The target was a response regulator receiver protein from the Microgenomates group, and the binder was a nanobody.

Target sequence: MKKILIIEDDFYIRSLYRQSFLNANYEVDEAADGDEALNLFKTRNYDIILLDIMLPRVNGLDVLRIIRSIASPKSKTSVFVMTNLGSGNETNEAMKIGANKCILKANYEPHQLVKEVDDYLLSKNTANASSQTTVPQSSS

Starting nanobody, the first parent sequence: QVQLVESGGGLVRTGGSLRLSCAASGSGASILLVKWYRQAPGLQREWIATIYNPDFQFYASSVEGRFTGSRENEETVYLYLNNLEPEDTAVYYCEVVIRGTYEDYWGQGTQVTVSS

The structures and every change in binding described here were computed, not measured at the bench. Residues are numbered in order along each chain as shown, not by an antibody scheme.

The first candidate carried two changes in CDR3 of the nanobody, R99Y and T101F. In the parent sequence, R99 lay only lightly against D62 and R65 of the target, while T101 made a hydrogen bond to R65 through its backbone. With R99Y and T101F swapped in, the nanobody was predicted to end up a weaker binder, so neither change was kept. The model gave no dependable placement for the two new side chains. One plausible factor is that tyrosine lacks the positive charge that arginine held near the acidic D62, but the changes came as a pair and their effects cannot be separated.

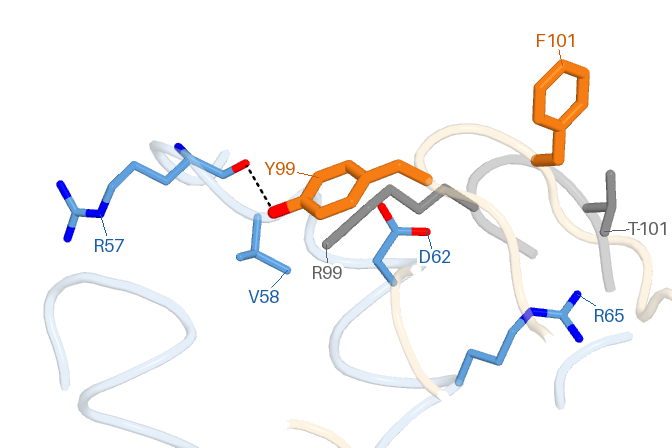
The R99Y and T101F changes, with the old side chains in gray, the new ones in orange and target residues R57, V58, D62 and R65 in blue. Only one of the repeated predictions is pictured each time, with dashes for its possible hydrogen bonds; the text counts only contacts that most of the models share.

The next candidate had a single change in CDR2, Y52S. The tyrosine hydrogen-bonded to D35 of the target and lay against L38 and I66, so serine replaced a large aromatic side chain with a small polar one. After Y52S, the predicted affinity for the target was higher, and the change was carried forward into a new parent sequence. S52 kept only the contact with I66. Elsewhere, Y102 in CDR3 now reached L61 and hydrogen-bonded to the backbone of D62. Those new contacts may have outweighed what was lost at position 52, though this is an inference from the model.

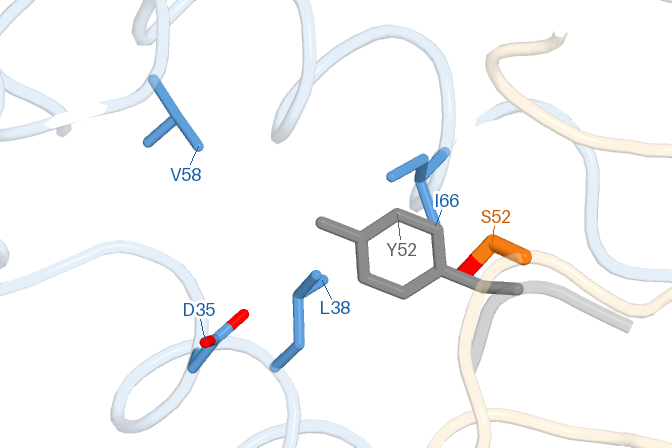
The Y52S change beside target residues D35, L38, V58 and I66.

On this parent, F58L in CDR2 was combined with T101E in CDR3. F58 rested against I70 of the target, and T101 made slight contact with E93. When F58L and T101E were introduced, the complex with the target was predicted to be about as tight as before, and the parent sequence stayed as it was. L58 touched both K42 and I70, while E101 came only marginally near R65. Around them contacts were traded: K35 and Y102 of the nanobody gained some, and S52, F56 and Y102 lost others. Leucine is smaller than phenylalanine but still nonpolar, which may be why the contact with I70 survived.

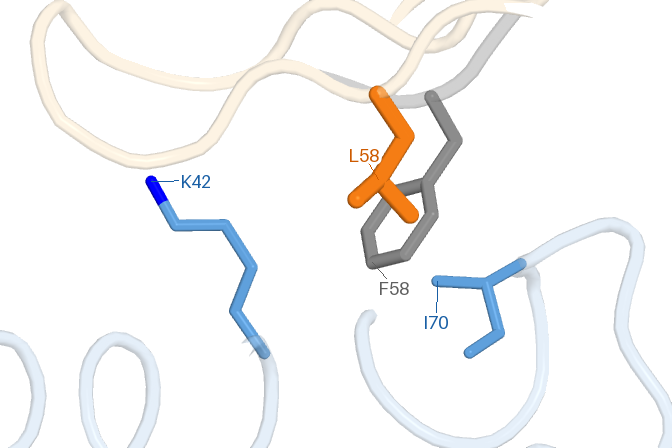
The F58L change beside target residues K42 and I70.

Position 58 was changed again in the next candidate, which paired F58W with Y102F in CDR3. F58 still touched I70. Y102 was far more engaged: it contacted L61, D62, R65 and I97 of the target and hydrogen-bonded to both the backbone and the side chain of D62. With F58W and Y102F made together, predicted binding to the target went down sharply, and neither change was kept. W58 moved onto K42 and S72, and F102 sat against E93 and K96 without any hydrogen bond to D62. Phenylalanine has no hydroxyl group, so the loss of those bonds probably contributed, although the tryptophan may have done harm as well.

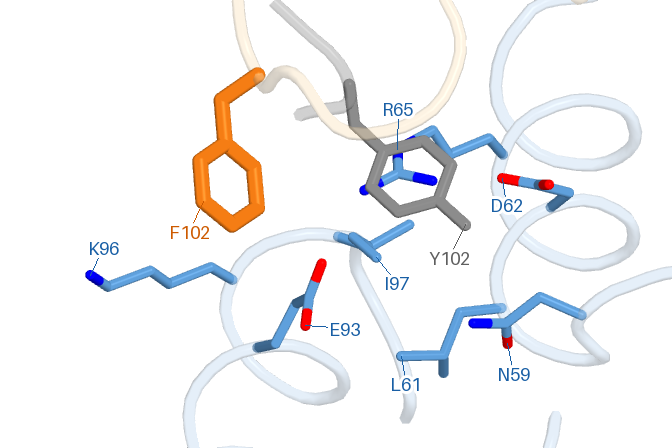
The Y102F change beside target residues N59, L61, D62, R65, E93, K96 and I97.

The following candidate joined L32V in CDR1 to S52L in CDR2. L32 lay across D62, R65 and I66 of the target, and S52 touched I66. Upon L32V and S52L, the complex with the target was predicted to form much less readily, and the parent sequence was retained. Neither new side chain could be placed with confidence, so there are no new contacts to interpret. Valine is smaller than leucine and would be expected to cover less of the target's surface, but the pair leaves open how much of the loss belonged to position 52.

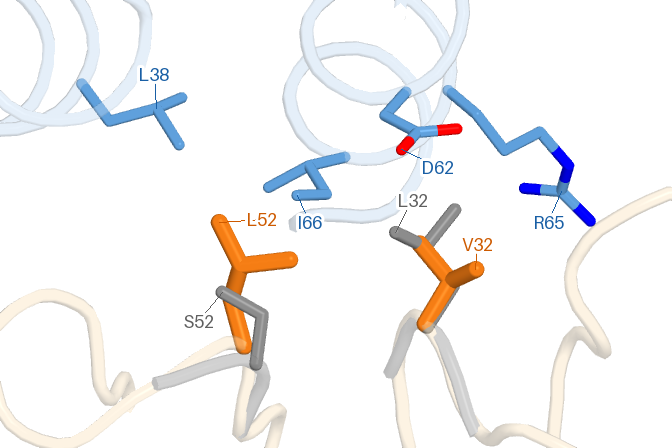
The L32V and S52L changes, laid onto the earlier design's pose, beside target residues L38, D62, R65 and I66.

Next came F56S, a single change in CDR2. F56 was one of the most heavily engaged residues of the nanobody, touching L38, F41, K42, I66 and I70 of the target. Our calculations indicated that F56S strongly disfavored complex formation with the target, and phenylalanine was kept. The model offered no reliable position for the serine. Most of the residues around F56 are nonpolar, so a small side chain with a polar hydroxyl was probably a poor replacement for a large aromatic ring there.

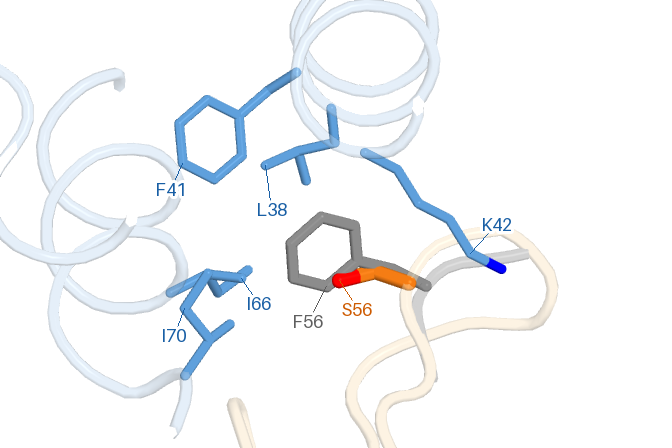
The F56S change, laid onto the earlier design's pose, beside target residues L38, F41, K42, I66 and I70.

One residue earlier in CDR2, the next candidate carried D55Y. The aspartate's contribution was a hydrogen bond from its backbone to K42 of the target. With D55Y swapped in, the nanobody was predicted to bind about as well as the parent sequence, which therefore stayed in place. Y55 made only slight contact with N39 and K42, and the backbone hydrogen bond was no longer seen. The aromatic ring evidently found little to hold in the model, which fits the absence of a gain.

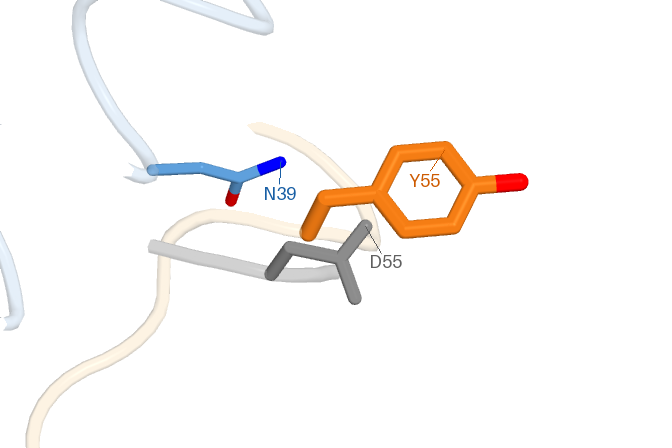
The D55Y change beside target residue N39.

In CDR3, V97Y replaced a compact nonpolar side chain with a much larger aromatic one. V97 rested against R65 of the target. After V97Y, the predicted affinity for the target was far lower, and valine was retained. No trustworthy position emerged for the tyrosine. Its size is the likeliest difficulty, since the space that suited valine may not have admitted a ring, but without a reliable model this remains a guess.

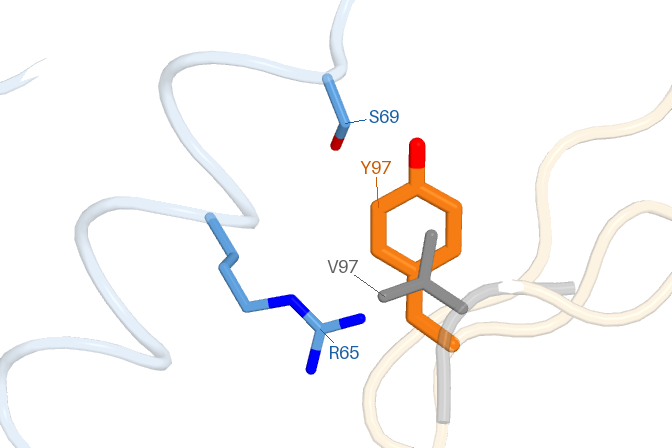
The V97Y change beside target residues R65 and S69.

The next candidate returned to position 99, this time with R99G alone. In the current parent sequence, R99 formed a salt bridge with D62 of the target. When R99G was introduced, the complex with the target was predicted to be much weaker, and the arginine stayed. Glycine, whose position was not confidently modelled, has no side chain with which to form a salt bridge. Losing the positive charge opposite D62 is therefore a reasonable explanation, and it also fits the earlier pair that contained R99Y.

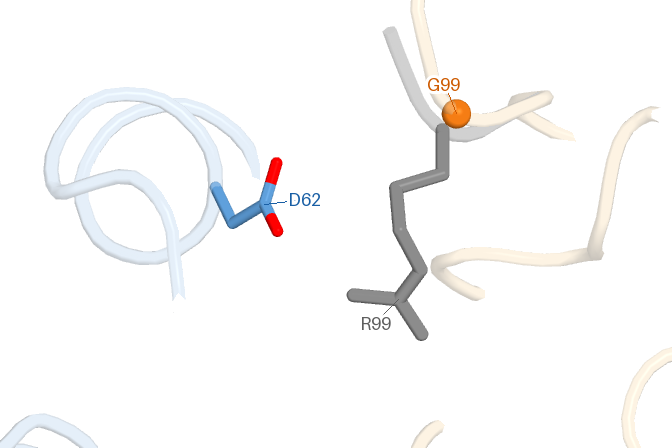
The R99G change, laid onto the earlier design's pose, beside target residue D62.

Two acidic residues of the nanobody were changed together in the next candidate, D55S in CDR2 and D104E in CDR3. D55 made its backbone hydrogen bond to K42 of the target, and D104 formed a salt bridge with R65. With D55S and D104E made together, predicted binding to the target went up, and both were carried forward into a new parent sequence. S55 lay lightly near D35, N39 and K42, while E104 preserved the salt bridge with R65, as its negative charge would allow. The contacts do not show which change brought the gain. Loss of the charge at position 55 is not a sufficient explanation, because D55Y had removed it too without benefit.

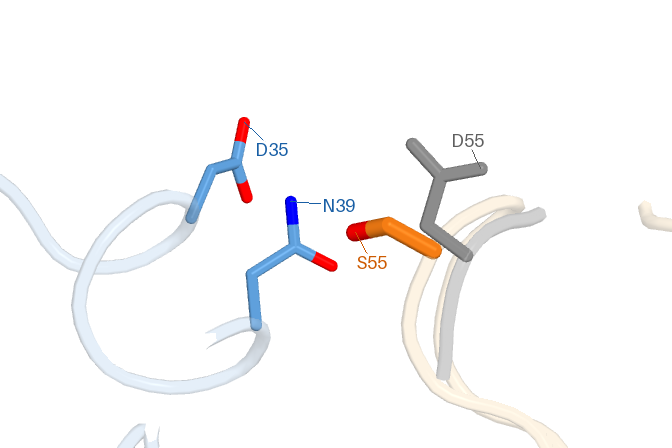
The D55S change beside target residues D35 and N39.

Position 32 in CDR1 was then changed on its own, with L32A. The leucine still covered D62, R65 and I66 of the target. Upon L32A, the complex with the target was predicted to form far less readily, and leucine was kept. The alanine had no dependable placement. Alanine is nonpolar but much smaller than leucine, so lost contact area is the probable cause. The same reasoning suits the valine tried earlier, although that change had a partner.

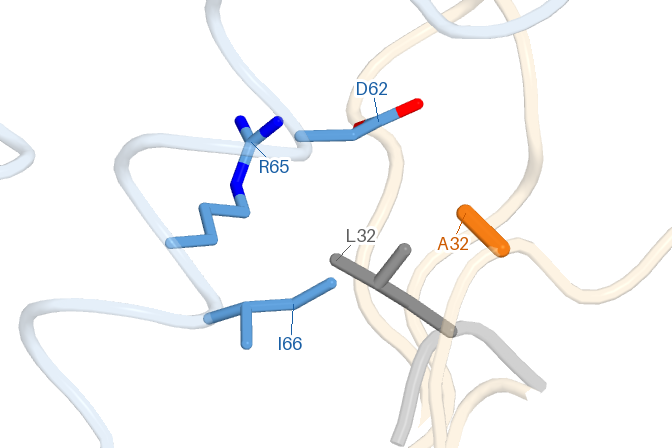
The L32A change beside target residues D62, R65 and I66.

The next candidate paired S52R with S55V, both in CDR2. S52 touched I66 of the target, and S55 was lightly placed near D35, N39 and K42. Our calculations indicated that S52R and S55V together disfavored complex formation with the target, and the parent sequence was left unchanged. Yet R52 formed a salt bridge with D35 and lay against L38 and I66, V55 made a backbone hydrogen bond to K42, and Y102 gained one to R65. The only contact lost was that of F56 with F41. These contacts do not explain the weaker prediction, and they are a reminder that a longer list of interactions need not mean better binding.

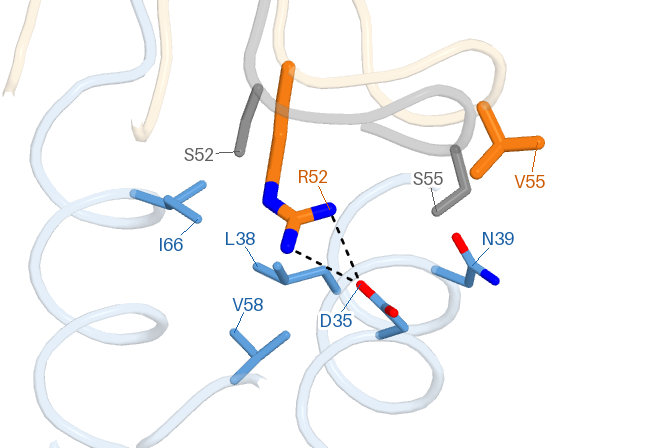
The S52R and S55V changes beside target residues D35, L38, N39, V58 and I66.

At position 102 in CDR3, the next candidate carried Y102L alone. The tyrosine contacted L61, D62, R65 and I97 of the target and kept its two hydrogen bonds to D62, one to the backbone and one to the side chain. With Y102L swapped in, the nanobody was predicted to end up a much weaker binder, and tyrosine was retained. L102 touched only K96. Leucine has neither an aromatic ring nor a hydroxyl group, so it could not replace the hydrogen bonds. That loss was shared with the earlier pair containing Y102F, where the ring had been kept.

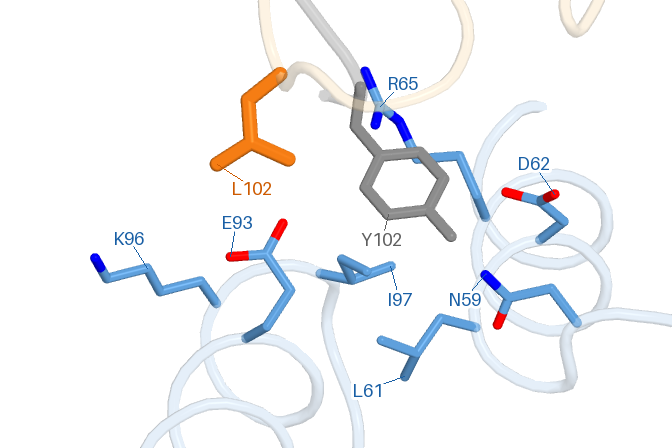
The Y102L change beside target residues N59, L61, D62, R65, E93, K96 and I97.

F56A in CDR2 was next combined with E104L in CDR3. F56 touched L38, F41, I66 and I70 of the target, and E104 held its salt bridge with R65. After F56A and E104L, the predicted affinity for the target was about the same, so neither was adopted. A56 kept only I66, and L104 made slight contact with R65. Some contact was recovered nearby, with L33 reaching R65, W47 reaching I70 and S55 reaching D35, while L32 lost I66. Alanine, unlike serine, is nonpolar, which may have made it easier to accommodate, but the change at position 104 could also have masked a cost.

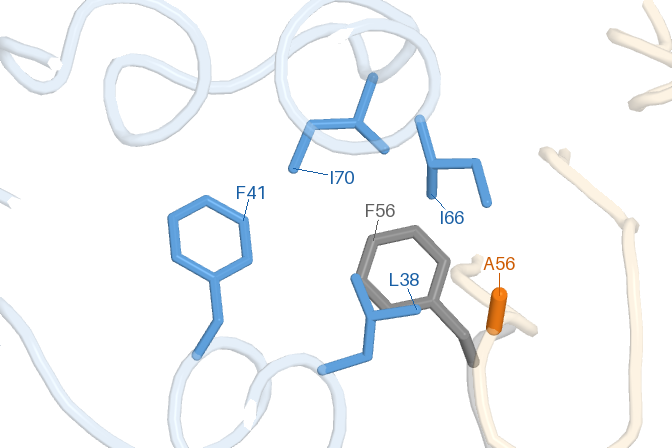
The F56A change beside target residues L38, F41, I66 and I70.

The next candidate carried S52Y, which put back the tyrosine of the starting nanobody, now alongside S55 and E104. S52 touched only I66 of the target. When S52Y was introduced, the complex with the target was predicted to be tighter, and the change was carried forward. Y52 lay against both L38 and I66, without its original hydrogen bond to D35. S55 gained a backbone hydrogen bond to K42 and Y102 gained one to R65, while K35 lost its contact with S69. The larger aromatic side chain covered more nonpolar surface, but size alone cannot be the rule here, since Y52S had also helped in the earlier setting.

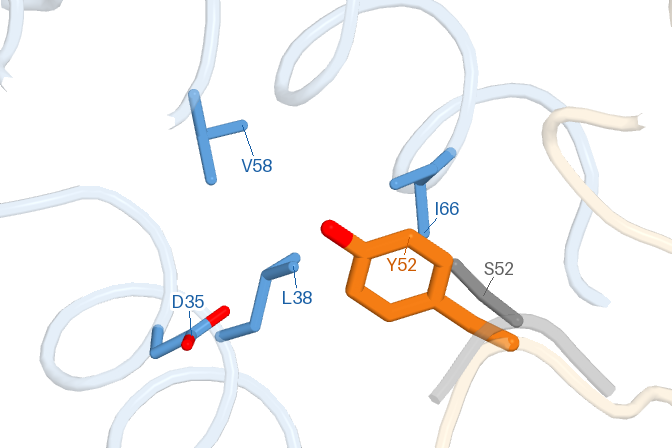
The S52Y change beside target residues D35, L38, V58 and I66.

This last candidate was the best overall, and its binding was predicted to be far stronger than that of the starting nanobody. With Y52 restored, it differed from the start only by D55S and D104E. Its modelled interface deserves moderate confidence.

Final nanobody: QVQLVESGGGLVRTGGSLRLSCAASGSGASILLVKWYRQAPGLQREWIATIYNPSFQFYASSVEGRFTGSRENEETVYLYLNNLEPEDTAVYYCEVVIRGTYEEYWGQGTQVTVSS

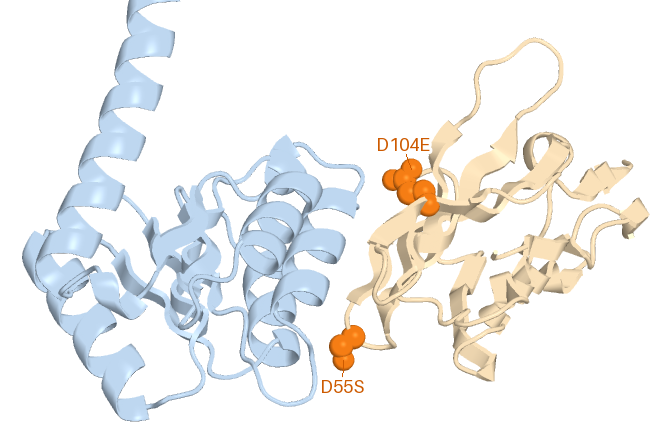
The whole final complex, with the target in pale blue, the nanobody in pale orange and the side chains that differ from the start as orange spheres.

For this target, the predictions favor a nanobody with a nonpolar core flanked by well-placed polar and charged groups. L32 should stay a full-sized leucine against D62, R65 and I66, since alanine alone was costly. F56 suits the nonpolar patch around L38, F41, I66 and I70. Serine was a poor substitute there, while alanine was tolerated only alongside E104L. V97 should remain compact beside R65, as tyrosine was strongly disfavored.

In CDR3, Y102 appears to need both its ring and its hydroxyl group, although the evidence on the hydroxyl came from a pair. R99 should keep its positive charge opposite D62. An acidic residue at 104 can pair with R65, but the neutral result with E104L means it was not shown to be essential.

Other positions call for more caution. Serine at 55 belonged to an improved pair, and tyrosine there was neutral. At 52, serine and tyrosine each helped in a different setting, so that choice should be revisited whenever its neighbors change. Leucine at 58 was tolerated in a pair, while the effect of tryptophan there remains unresolved. The predictions advise against trimming L32, enlarging V97, removing the charge of R99 or replacing Y102, and against trusting a new contact simply because it appears in a model.